# Substitutions in a minibinder against a bacterial cupin

The target is a bacterial cupin: MKTDDLIRLLDLAPLPGEGGYFRRTHEGPTDPNGRAAYSVIYYLLTPDQPRSQLHWLPIAETYHFYLGDPVEMLILEKGTSGRTLILGQDIGAGQQVQMQVPANCWHGSHLMEGGEFALLGTTMTPGYMDQDYRPADRAGLQRQFPNHAQLIQTLTGEI

The starting design is an 86-residue minibinder: MSLAEALWEIYRKHENPGDAAREIIEYLRRNADRYGLVALRYLLFFIEIKAKFERGRLSAERADKVIERALRFLRKMEREGRYRYH

Predicted starting complex, target first:
């Protein structure tokens, strides 16, 4: 399946600032402040949009790996040295088909080299609102998590 | 003028997507207060597009495709009255 077909068939749009392609597919009832009870998206990484740049969210985000090639994820939680994991289909190799990024941490990911695409889903409960999102400060994160400095550089884009 | 209208107007003036990105970046920097967080998202987006294009890592055809899809999506969000970027 070609990535242009996935983008068209799933009606995906570029996710500005973060990277990749996405569409919100479901959401729960909205409260008076405009926050949905939950939000669900498709999320697609491609060779031309291979990265979800590091960002902070105050709400946990559950990831599901649906189809394609492996994704390396970096999770930077205050008070830890940071950690990585691989989203993918090869459970026997330790790849995760489902996992949750904790609330109040930084995370980012990238389609691993040689990959053609990765189609993911994510759910946030309660639902995402734009005021939640904080983009990364490369230098600040590299100081706090020096053992991941290279991957932090990769996941903070061309700034 | 809405953000989508402003960015489409700039984009359509340029055949070269690098030049379009440059002018859009200038517009967004001047007008960030007007549009809030969505302006920051598109500023980062166009900085990345410009950098990739200038380094030869994004063809003009691919740049136009991704820009146009992003701007169509921005218009959709404005019409729906909600910015849902997750």
């Amino acid at each position: 399946m070609k990535t242009d077909d996935l983008i068209r068939l799933l009606d995906l749009a570029p996710l500005p600032g973060e990277g990749g392609y996405f569409r919100r597919t479901h959401e729960g009832p909205t409260d008076p402040n405009g926050r949905a009870a939950y939000s669900v998206i498709y999320y697609l990484l491609t060779p031309d949009q291979p990265r979800s740049q590091l960002h902070w969210l105050p709400i946990a985000e559950t990831y599901h790996f649906y189809l394609g090639d492996p994704v390396e994820m970096l999770i930077l939680e205050k008070g830890t040295s940071g950690r990585t994991l691989i989203l993918g289909q090869d459970i026997g190799a330790g790849q995760q088909v489902q996992m949750q990024v904790p609330a109040n941490c930084w995370h980012g990911s990238h389609l691993m080299e040689g990959g053609e695409f990765a189609l993911l889903g994510t759910t946030m409960t309660p639902g995402y609102m734009d005021q939640d999102y904080r983009p990364a400060d490369r230098a600040g994160l590299q100081r706090q998590f020096p053992n991941h400095a290279q991957l932090i550089q990769t996941l903070t884009g061309e700034i | 003028m809405s953000l989508a209208e402003a960015l489409w107007e700039i984009y359509r003036k340029h055949e070269n997507p690098g030049d379009a990105a440059r002018e859009i970046i200038e517009y967004l920097r001047r007008n960030a207060d007007r549009y809030g967080l969505v302006a920051l998202r598109y500023l980062l987006f166009f900085i990345e597009i410009k950098a990739k294009f200038e380094r030869g890592r994004l063809s003009a055809e691919r740049a136009d495709k991704v820009i146009e899809r992003a701007l169509r999506f921005l218009r959709k969000m404005e019409r729906e009255g909600r910015y849902r970027y997750h």

The site centres on target residues A13 to E18, where P14 and P16 offer nonpolar surface to the binder's third and fourth helices. Nearby, target D4, D48 and E158 meet basic binder side chains. The binder's C-terminal loop reaches target E18, R24, E27 and E61.

All structures and binding effects described here are predicted by computation, and none is measured in a laboratory.

## Design 1: H86E

The H86E variant is predicted to bind far worse than the starting design and is dropped. H86, the binder's last residue, hydrogen-bonds to target E18 and E61 and rests against target Y128. With glutamate there, the binder cannot be placed reliably. Repulsion from the target's glutamates is a likely cause.

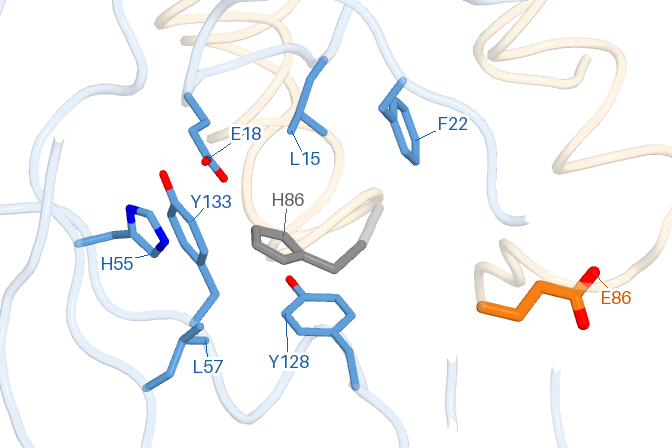
H86E laid onto the earlier pose near target E18, H55 and Y128, with the old side chain gray, the new one orange and target residues blue. Only one of the repeated predictions is pictured each time, with dashes for its possible hydrogen bonds; the text counts only contacts that most of the models share.

## Design 2: R69V

Against the target, the R69V form is predicted to perform on a par with the running best, which remains the starting design. On helix 4, binder R69 touches target I7, A13 and P14 and hydrogen-bonds to the backbone of L12. Valine keeps only A13 and P14, suggesting that arginine's other contacts bring little net benefit here.

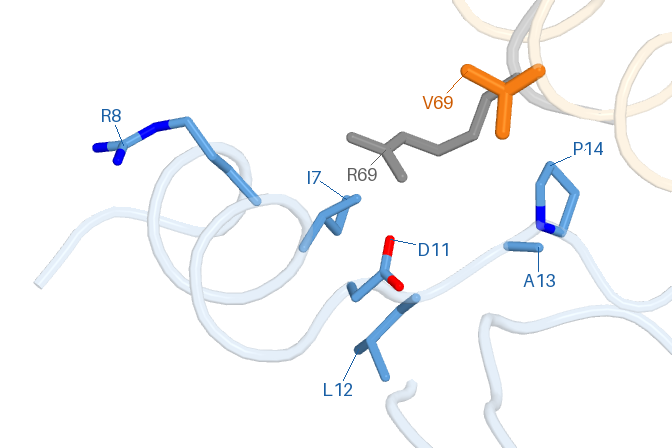
R69V beside target I7, L12, A13 and P14.

## Design 3: R69W

R69W is predicted to be affinity-enhancing, and this design becomes the running best. Tryptophan gives up the contacts with target L12 and A13, keeps I7 and P14, and reaches Y21. Its broad ring plausibly covers this patch better than arginine or valine does. Elsewhere, binder I47 now meets target I159, and binder R62 hydrogen-bonds to target Y21.

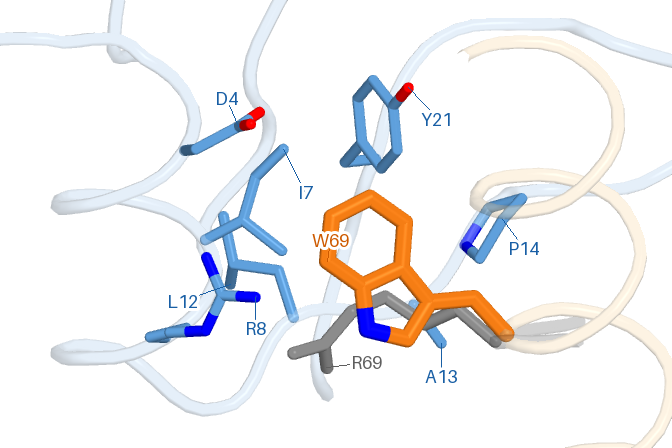
R69W beside target I7, P14 and Y21.

## Design 4: R84Q and Y85R

According to the structural model, R84Q with Y85R greatly decreases binding, so neither is kept. In the binder's terminal loop, glutamine loses the salt bridge from R84 to target E27 and only grazes target F22 and R24. Binder Y85 lies against target L15 and P16, whereas arginine meets L15 and Y128. The contact between binder I47 and target I159 also disappears. This design alone cannot divide the loss between the substitutions.

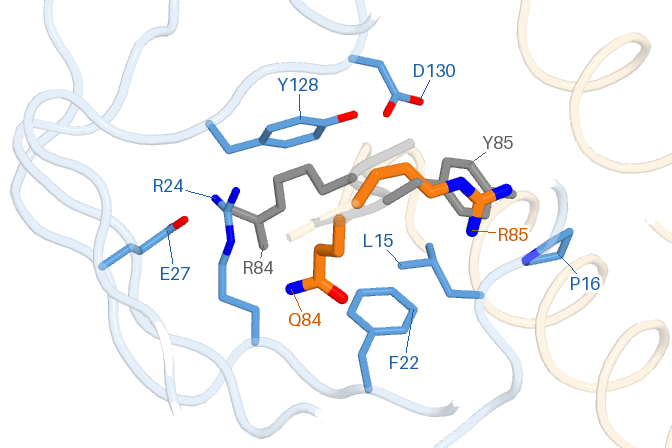
R84Q and Y85R near target L15, P16, R24, E27 and Y128.

## Design 5: R84Y

The computed outcome of R84Y is a complex of about the same stability, and R84 stays. Tyrosine still leans on target R24 but loses both the salt bridge to target E27 and the like-charge approach to R24, effects that may cancel. The bridge seems dispensable, which casts suspicion on Y85R in design 4, although glutamine is not tested alone.

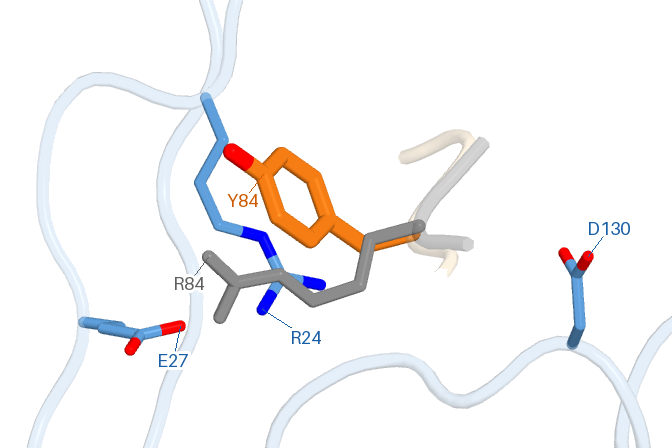
R84Y beside target R24 and E27.

## Design 6: W69F

Introducing W69F gives no real shift in predicted binding, so tryptophan stays. Phenylalanine covers the same target residues, I7, P14 and Y21, and adds A13. Elsewhere, helix 3 gains contacts with target E158 and I159, while helix 4 loses some with target D4, P14 and Y21. Either aromatic ring appears to suit this patch.

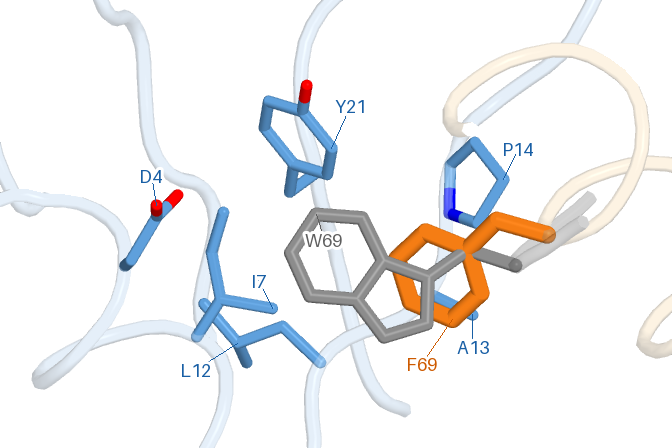
W69F beside target I7, A13, P14 and Y21.

## Design 7: R41W

The R41W variant is dropped, with far worse predicted binding. On helix 3, binder R41 lies against target P16 and Y133 and hydrogen-bonds to Y128 and the backbone of P16, while its own backbone bonds to target G17. The variant has no dependable bound arrangement. A rigid, bulky ring probably cannot reproduce arginine's reach and hydrogen bonding.

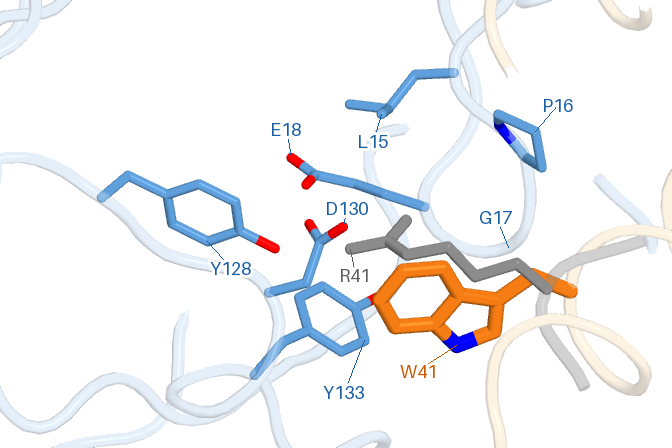
R41W among target P16, G17, Y128 and Y133.

## Design 8: I47L

The I47L form is expected to bind about as well as the running best and is not carried forward. Isoleucine on helix 3 touches target I159, whereas leucine makes no lasting target contact. Neighbouring binder E48 gains packing and a hydrogen bond with target E158, which may offset that loss.

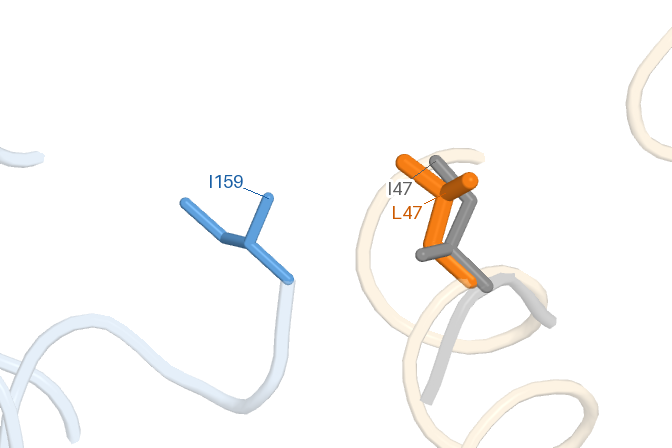
I47L beside target I159.

## Design 9: L37H

L37H is predicted to be strongly affinity-reducing, so leucine stays. Binder L37, on helix 3, only brushes target D130, yet histidine leaves the binder's placement uncertain. So light a contact does not explain so large a loss.

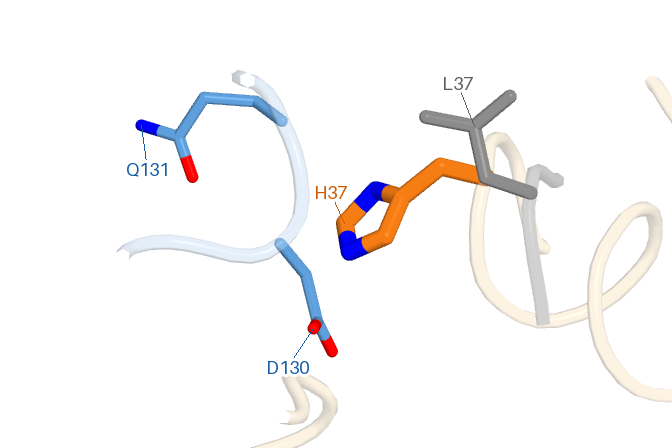
L37H near target D130 and Q131.

## Design 10: R41P and H86Y

In the model, R41P with H86Y sharply decreases binding, and both are discarded. The pair replaces the arginine that holds target P16 and the histidine that bonds to target E18 and E61, and no reliable complex emerges. Proline may distort helix 3, and tyrosine may fit poorly at the terminus, but their effects cannot be separated.

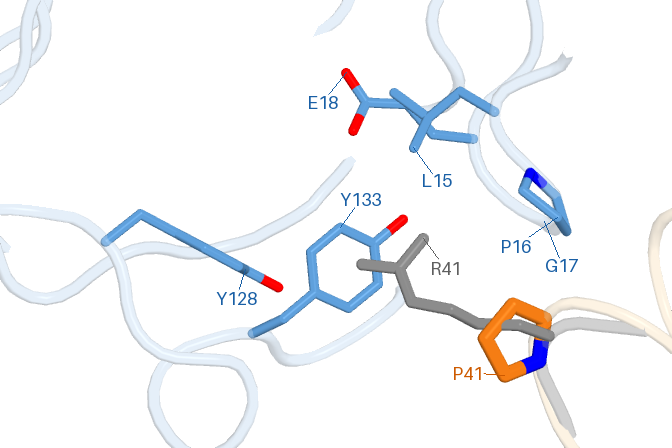
R41P laid onto the earlier pose among target P16, G17, Y128 and Y133.

## Design 11: Y85F

Y85F stabilizes the predicted complex and joins W69 in the running best. Phenylalanine preserves tyrosine's contacts with target L15 and P16, and its backbone gains a hydrogen bond to target D130. Binder R62 also settles against target D48. Removing the hydroxyl may let the loop sit more comfortably on this nonpolar surface.

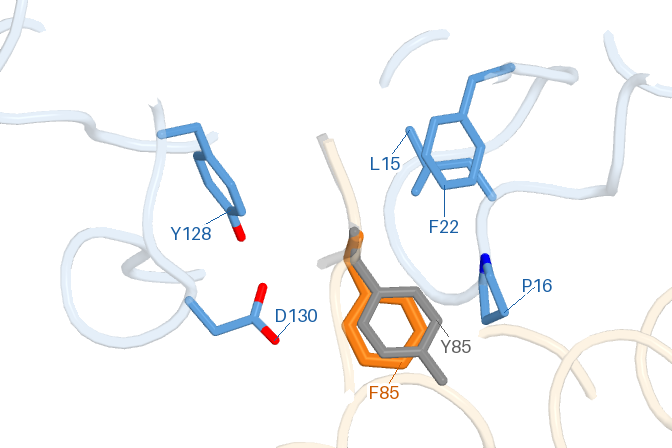
Y85F beside target L15, P16 and D130.

## Design 12: R62D

Introduce R62D and the result is a steep decline in predicted binding, so arginine stays. On helix 4, binder R62 forms salt bridges with target D4 and D48. Aspartate holds neither, and the bridge from binder K65 to target D4 also goes. Placing a negative charge between acidic residues probably outweighs the contacts gained by binder R41 and W69.

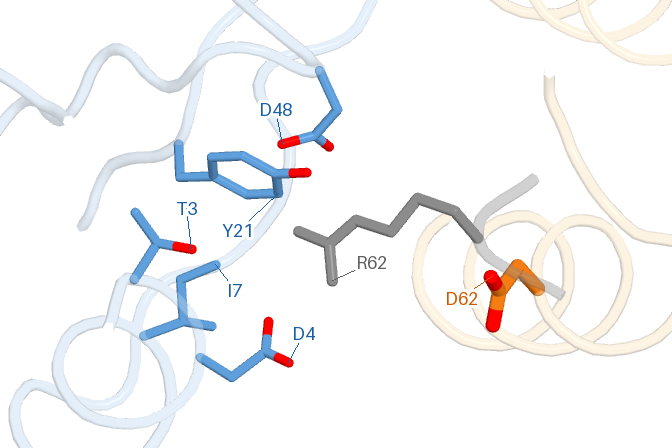
R62D near target D4, Y21 and D48.

## Design 13: F45A

The F45A variant is predicted to bind far worse and is set aside. On helix 3, alanine still touches target P16, as phenylalanine does, but presumably buries much less of it. Other contacts lapse, including binder A70 with target P14 and binder F85 with target D130, although binder R41 and R55 gain polar contacts.

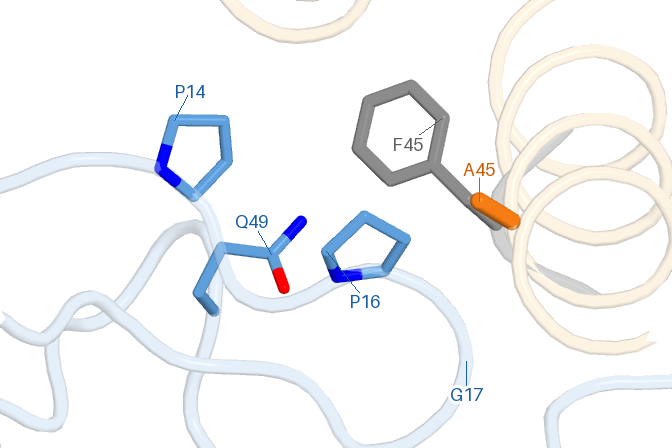
F45A beside target P14, P16 and G17.

## Design 14: V66R

Against the target, the V66R form is predicted to perform far worse than the running best, and valine stays. On helix 4, binder V66 lightly touches target P14, Y21, D48 and Q49. Arginine gains a salt bridge and a hydrogen bond with D48, but binder R62 and K65 lose their bridges to target D4. The long, charged side chain may disturb its basic neighbours, so a new salt bridge need not mean a net gain.

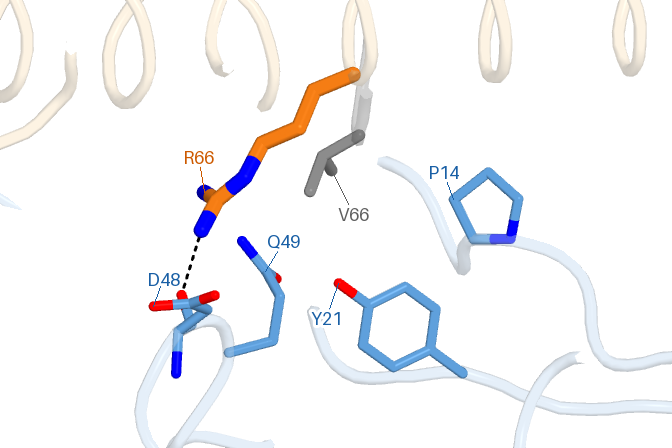
V66R among target P14, Y21, D48 and Q49.

## Design 15: W69R and H86R

Together, W69R and H86R are predicted to enhance affinity, and both enter the running best. Just before this change, binder H86 touches target I41 and Y128 and bonds through its backbone to target R24. Arginine retains these contacts and adds salt bridges to target E18 and E61 and a hydrogen bond to H55.

Binder R69, the starting residue restored, keeps tryptophan's contacts with target I7 and P14, hydrogen-bonds to Y21 and pairs with D4. Elsewhere, binder L58 and V66 gain packing, while F85 leaves target L15. Since design 3 favors tryptophan at position 69, charge matching at 86 is a plausible source of the gain, but H86R is not tested alone.

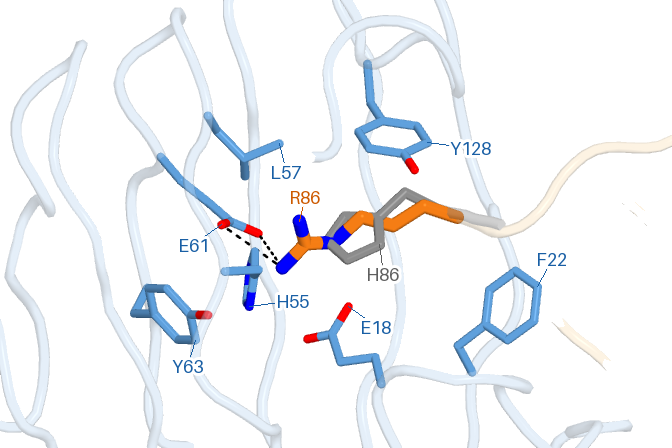
H86R among target E18, H55, E61 and Y128.

## Design 16: R41V and F85H

According to the model, R41V with F85H greatly decreases binding, and neither is kept. Binder R41 and F85 both rest on target P16, and the variant cannot be positioned with confidence. Valine lacks arginine's reach and histidine is more polar than phenylalanine, so either or both could be responsible.

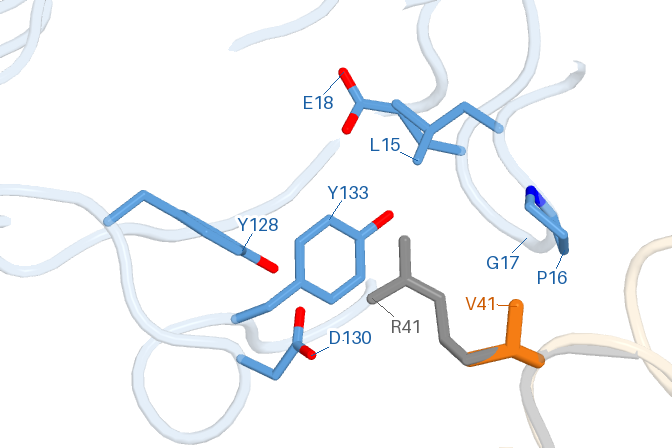
R41V laid onto the earlier pose among target P16, G17 and Y133.

## What the target wants from a binder

The overall best is design 15, which differs from the start by Y85F and H86R and is predicted to bind far better.

Its sequence is: MSLAEALWEIYRKHENPGDAAREIIEYLRRNADRYGLVALRYLLFFIEIKAKFERGRLSAERADKVIERALRFLRKMEREGRYRFR

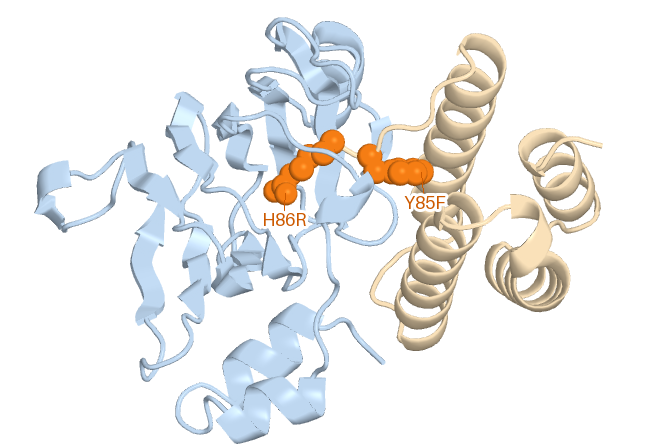
The final complex, with the target pale blue, the binder pale orange and side chains that differ from the start as orange spheres.

The predictions favor a binder that surrounds target P16 with arginine at position 41 and phenylalanines at 45 and 85. They also favor positive charge facing the target's acidic groups: binder R62 against target D4 and D48, and probably binder R86 against target E18 and E61. Binder position 69 is more flexible, with an aromatic ring preferred in single substitutions but arginine present in the best design. Positions 47 and 84 tolerate leucine and tyrosine, respectively.

The predictions argue against acidic side chains at binder positions 62 and 86, replacing R41, trimming F45 to alanine, and placing arginine at 66 or histidine at 37, where valine and leucine are favored.